Side-chain edits in a minibinder against a Bacteroidota phage tail protein

The starting design is a 63-residue minibinder that lays its first strand alongside a strand of its target, a phage tail protein from Bacteroidota, and rests its second helix on the neighbouring surface. All structures and binding outcomes described here come from computation, and none has been measured.

Target sequence: MANINITSSECAWAHFEVKLLSKVIKGLKGFSTKKTVESEHIYGAGNEPIDIMKGNTKYEGNIKLLGFEADALNRAAQIAGYDDITEVPHELIVITISYKKKAGEKINTIVTSGVQFTEDGFEMEQGAKNREVTLPYIAMSRRMI

Starting design: SRIEFELSMLLADDGTLYVSVKIDGEEESAIIKPEDLEKGGKTLQAKKLEEIFDAFIEFDRED

Predicted starting complex, target first:
Amino acid sequence: MANINITSSECAWAHFEVKLLSKVIKGLKGFSTKKTVESEHIYGAGNEPIDIMKGNTKYEGNIKLLGFEADALNRAAQIAGYDDITEVPHELIVITISYKKKAGEKINTIVTSGVQFTEDGFEMEQGAKNREVTLPYIAMSRRMI
Amino acid sequence: SRIEFELSMLLADDGTLYVSVKIDGEEESAIIKPEDLEKGGKTLQAKKLEEIFDAFIEFDRED
């Protein structure tokens, strides 16, 4: 994301953006990110565990967009040669969410990489002007910058 | 065992931001109005928002 000066405007939500194939999407209405970490105790002969084994880490979530932005994402996928956003290989999709807790603070960024969308956001009620669409995803990694 | 955390953010039409974090079944939330942000982050809700993001960042840094 380009540098944004917000010395006189809203601070927290105005910086949310999504990048797909270098395309910036600004109609973000919501974001959910979930990390699940599995672990298990390893036991020997006694009753107390002797170690903890860390299992799989899973990243998943969703983004909520105005309908025209979801349409724009699916069109970007089609321009790239895929039927819709669910067909784009996860290697090509990064979600970047930028936010500022208050005026004057540095921008905080959540980068979710290796993103695979699992639904394309199609609904039969496409006539509403303020339609909101939820796109669920799974991901390979997530980091804070 | 299984440890989960989830951050959720929703922006209402009037500019109100609903933020929550859920860590292993325990949930904290904040309801941020535009005036909370315009006051330089000094209201109770803006302080709760900072605490929510700090908790989320701390948990996520374990990787």

Binder residues 1, 3, 5, 7, 9 and 11 form backbone hydrogen bonds with the target strand spanning K29 to S39. On the binder's second helix, F53 meets target Y99 and K101, while F56 meets target T33, I110, R142 and M144. Several acidic binder side chains pair with target lysines and an arginine. Each candidate is made by editing the running best, initially this design, and is compared with it.

The first candidate carries L7R and is a far poorer predicted binder. The leucine, on the pairing strand, lies against target T33 and shares backbone hydrogen bonding with it. The arginine variant cannot be placed reliably, so its contacts are unknown, but a long, charged side chain plausibly fits badly where a hydrophobic one was tucked in.

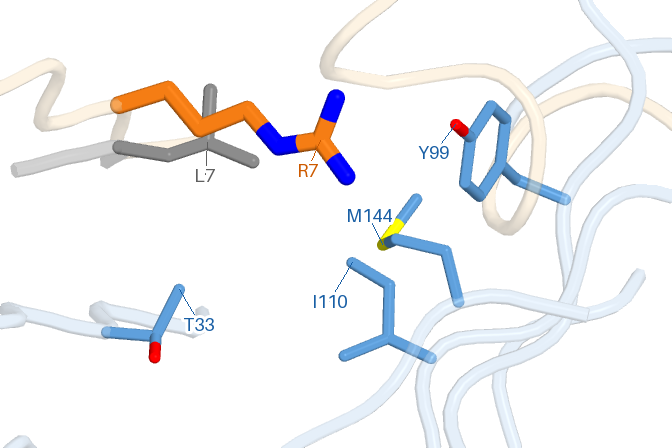
L7R laid onto the earlier design's pose, with the old side chain gray, the new one orange, and target T33, Y99, I110 and M144 blue. Each close-up shows one of several predicted models, with close polar atoms joined by dashes; the text goes by what most predictions agree on, which may be fewer bonds.

E4Y, on the same strand, comes out far behind in the prediction. The glutamate touches target T36 and forms a salt bridge with target K34. Tyrosine cannot supply that charge pairing, which may explain the drop, although there is no trustworthy pose to confirm it.

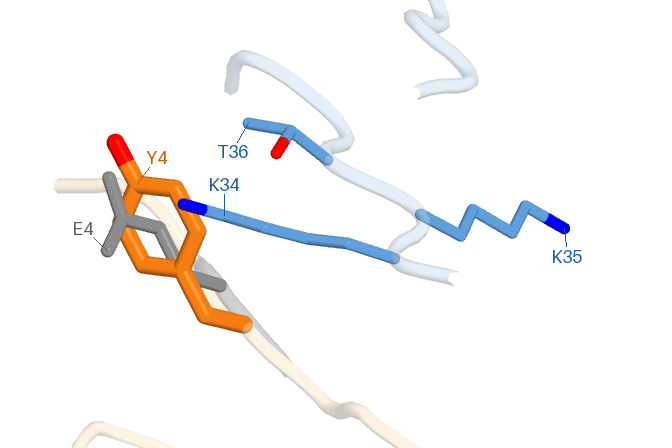
E4Y with target K34, K35 and T36.

With E50Y, on the second helix, predicted affinity is much lower. The glutamate pairs with target K102 while sitting near the like-charged target E105. The variant's placement is uncertain, so this result cannot separate the loss of the charge from the arrival of a bulky ring.

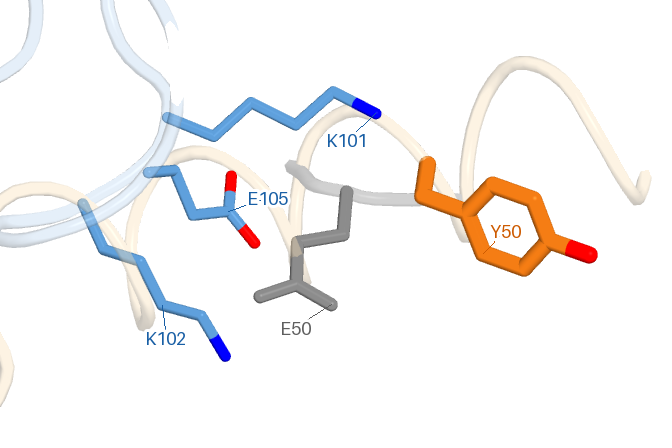
E50Y laid onto the earlier design's pose, with target K101, K102 and E105.

D60L, further along that helix, underperforms in silico. The aspartate forms a salt bridge with target R142, and leucine presumably leaves that arginine without its partner, though the modelled pose is again unreliable. The starting design remains the running best.

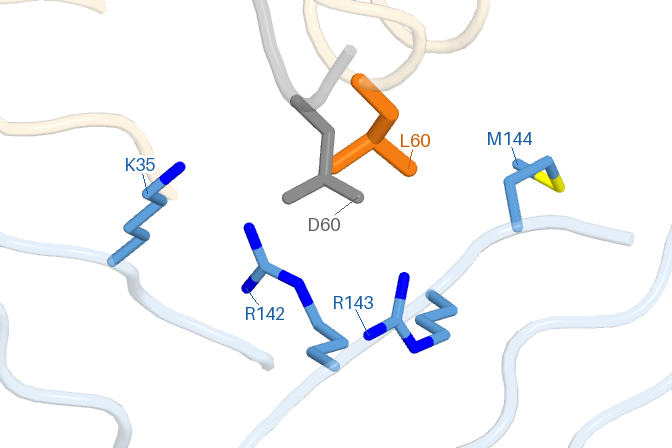
D60L with target K35, R142, R143 and M144.

The next candidate combines F5M and L10Y on the first strand and comes out far ahead in the prediction. Binder position 5 keeps its backbone pairing with target K35. At binder position 10, leucine only grazes target K29, G30 and K64, whereas tyrosine lies against K29, K64 and E132 and hydrogen bonds to E132. Binder L11 also gains a backbone hydrogen bond to target K29, while binder D63 loses its salt bridge to target K35.

Tyrosine seems suited to this patch, offering a ring for the lysines' hydrocarbon stems and a hydroxyl for the glutamate. Neither edit is tested alone, however, so the credit belongs to the pair. Both pass into the new running best.

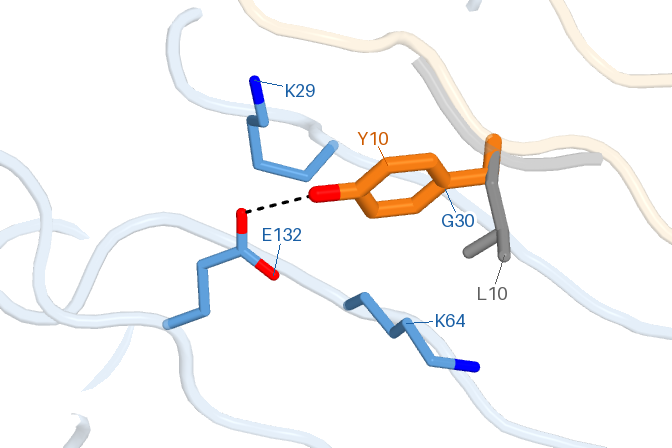
L10Y with target K29, G30, K64 and E132.

L37K, on the first helix, leaves predicted affinity about the same. The leucine touches target E10 and C11, and the lysine rests against target W13 instead. One contact may simply compensate for another, and the edit is not kept.

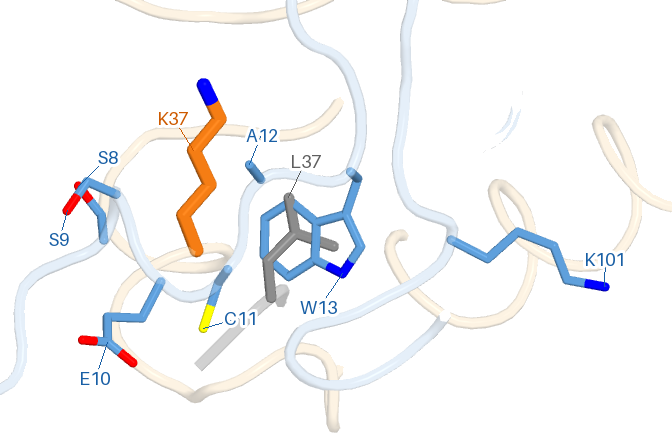
L37K with target S8 through W13 and K101.

Together, R2N and E50D come out level in the prediction. The asparagine keeps the arginine's contact with target T36 and adds target E38. The shorter acid at binder position 50 pairs with target K101 instead of K102, while binder F53 and D54 lose their contacts with K101. This looks like an exchange of partners with no net gain, and neither edit is retained.

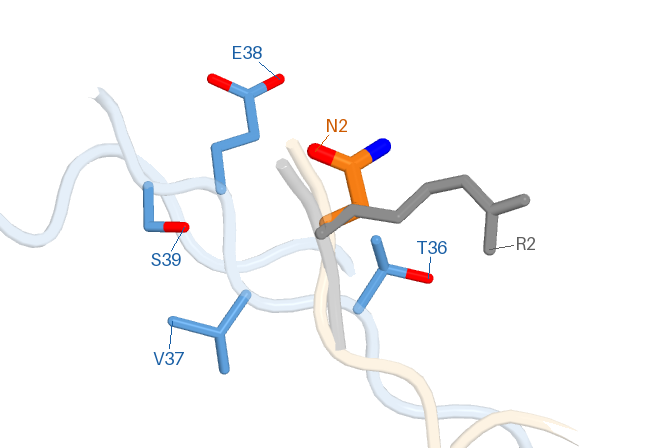
R2N with target T36, V37, E38 and S39.

I57E, on the second helix, is predicted to improve binding. The isoleucine leans on target M144. The glutamate instead hydrogen bonds to target Y99 and lies along target K101, forming a salt bridge with it. Elsewhere, binder D63 gains a backbone hydrogen bond to target K54, and binder F56 loses touch with target T33. A carboxylate able to reach both a hydroxyl and an amine probably suits this spot better than a hydrophobic side chain does. This candidate becomes the running best.

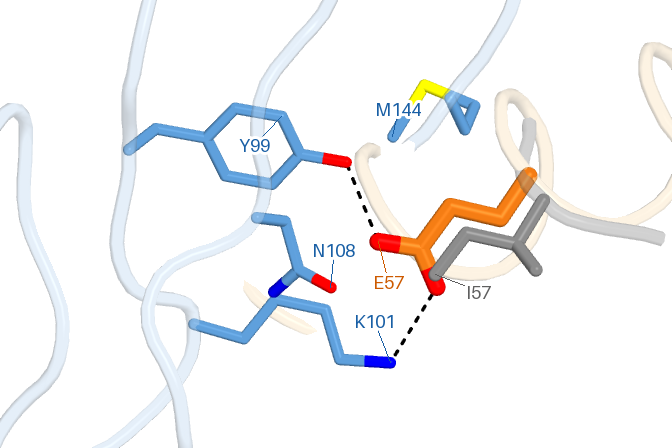
I57E with target Y99, K101, N108 and M144.

K42Y makes no appreciable difference in silico. Neither side chain at this binder loop position holds a lasting contact with the target, which likely explains the indifference. The lysine stays.

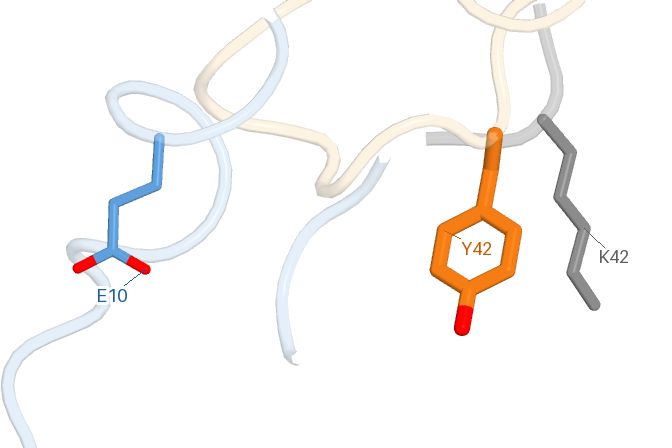
K42Y with target E10.

With D13Q, in the loop after the first strand, predicted binding holds steady. The aspartate pairs with target K29 but also sits near the negative target E132, while glutamine only brushes target K29 and N130. Removing an attraction and a repulsion together may cancel out. The edit is set aside.

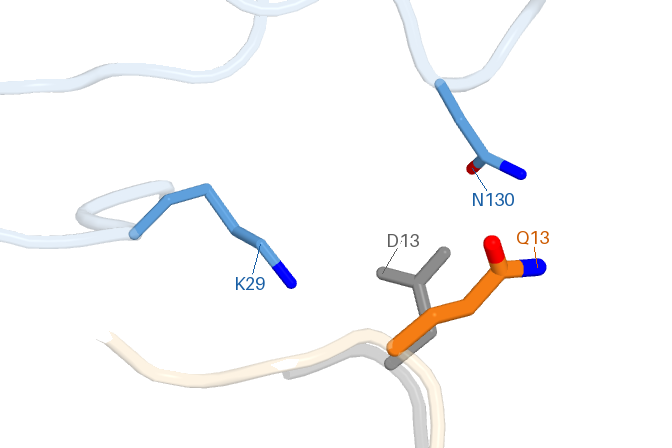
D13Q with target K29 and N130.

S8N, on the first strand, gives a comparable predicted binder. The serine scarcely reaches target F31 and S32. In the variant, both the asparagine and binder E6 hydrogen bond to target S32, while binder D63 loses its bond to target K54. New hydrogen bonds often just replace those made with water, which could be the case here. The serine is retained.

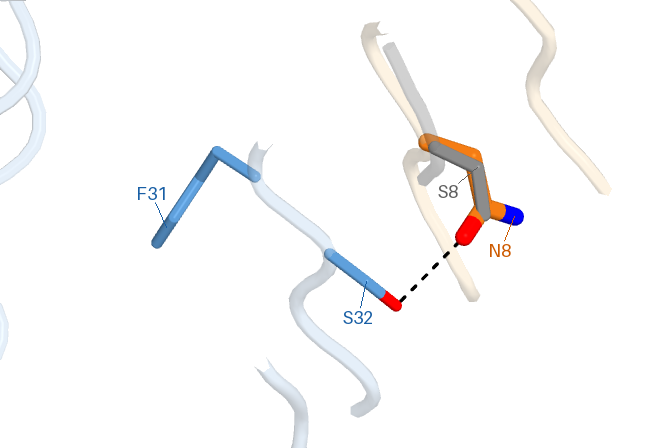
S8N with target F31 and S32.

I3V performs about as well as the running best in silico. Both residues pair with target V37 through the backbone, an interaction that should not need isoleucine's extra carbon. The edit is not carried forward.

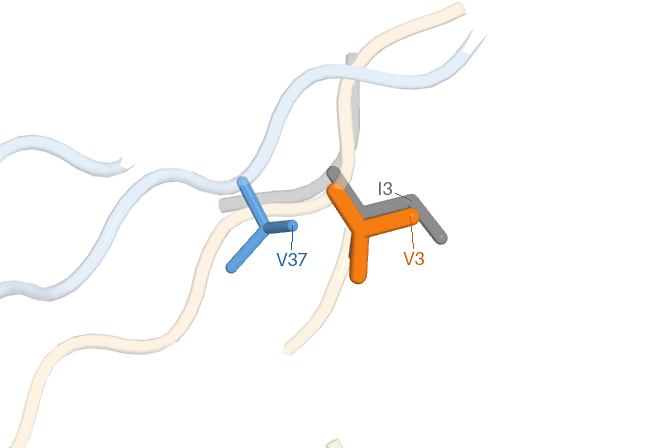
I3V with target V37.

The charge reversal E50K leaves predicted affinity roughly unchanged and is not adopted. The salt bridge to target K102 disappears, and the new lysine sits near the positive target K101, so the contacts do not explain this tolerance. The acid appears dispensable in this design. E50Y may therefore have suffered from its ring, though it was tested on the starting design, which could be less forgiving.

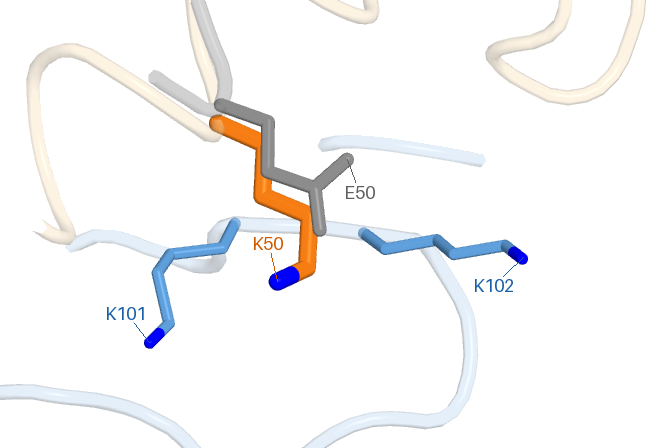
E50K with target K101 and K102.

D63N, at the binder's C-terminus, outperforms the running best in silico and replaces it. The aspartate has a backbone hydrogen bond to target K54, and the asparagine keeps this and adds one to target K35. Binder E6 also settles against target S32, and binder L17 against target F16. A neutral side chain may let the tail seat more comfortably, even with lysines nearby.

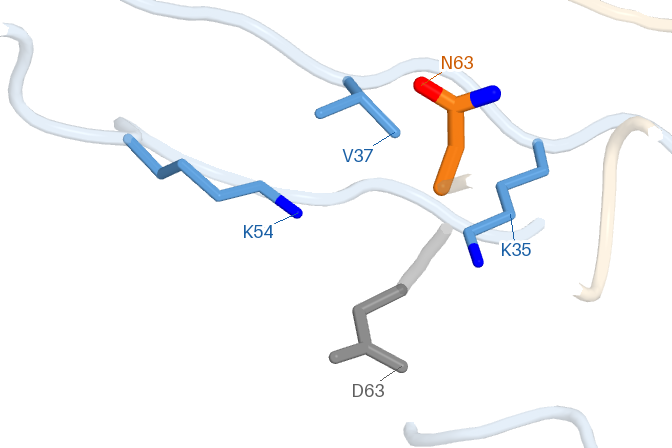
D63N with target K35, V37 and K54.

N63M, at the same position, comes out neither ahead nor behind in the prediction. Methionine keeps the backbone bond to target K54 and trades the one to target K35 for side-chain contact with K35 and V37. Two quite different neutral residues thus seem to serve equally, and the asparagine stays.

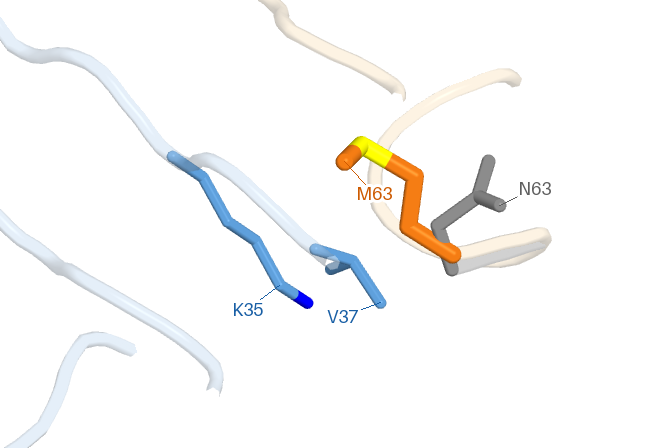
N63M with target K35 and V37.

M9H, on the first strand, is predicted to leave binding much as it is. Like methionine, histidine touches target F16, G30 and F31 and pairs with the backbone of F31, but it no longer reaches target L28. Some contacts elsewhere also lapse, including that of binder Y10 with target K64. The ring probably covers enough of this aromatic patch to substitute, but the edit is not kept.

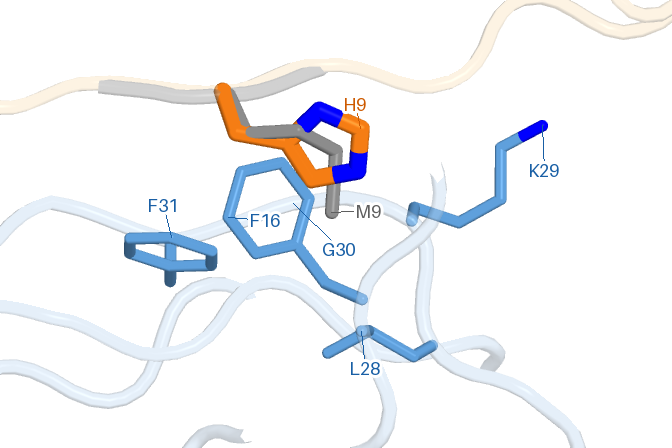
M9H with target F16, L28, K29, G30 and F31.

The best design overall carries F5M, L10Y, I57E and D63N. It is a far better predicted binder than the starting design, and its interface is modelled with confidence.

Final design: SRIEMELSMYLADDGTLYVSVKIDGEEESAIIKPEDLEKGGKTLQAKKLEEIFDAFEEFDREN

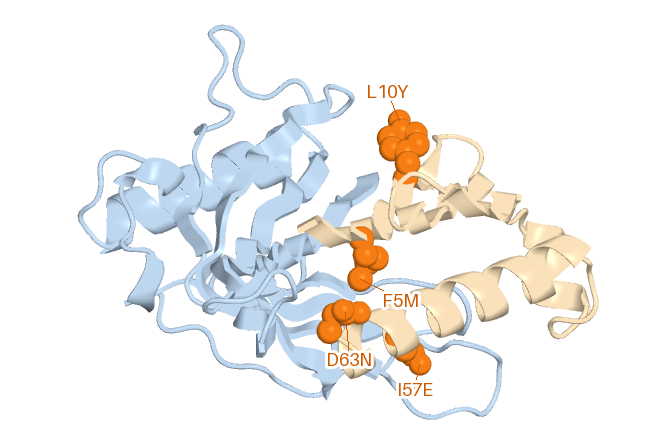
The final complex, with the target pale blue, the binder pale orange, and the side chains that differ from the start as orange spheres.

Against this target, the predictions favor a binder strand paired along target K29 to S39, backed by a helix whose F53 and F56 cover the surface around target F16, Y99, I110 and M144. On the binder strand, they favor glutamate at 4 facing target K34, leucine at 7, and methionine at 5 together with tyrosine at 10, the latter reaching target K29, K64 and E132. On the binder helix, they favor acids at 57, for target Y99 and K101, and at 60, for target R142, followed by a neutral residue at 63.

Binder positions 2, 3, 8, 9, 13, 37 and 42 accept the substitutions tried with little predicted effect, even where these add a contact, and position 50 tolerates aspartate or lysine in the later designs. The predictions argue against arginine at binder position 7, tyrosine at 4 or 50, and leucine in place of the acid at 60.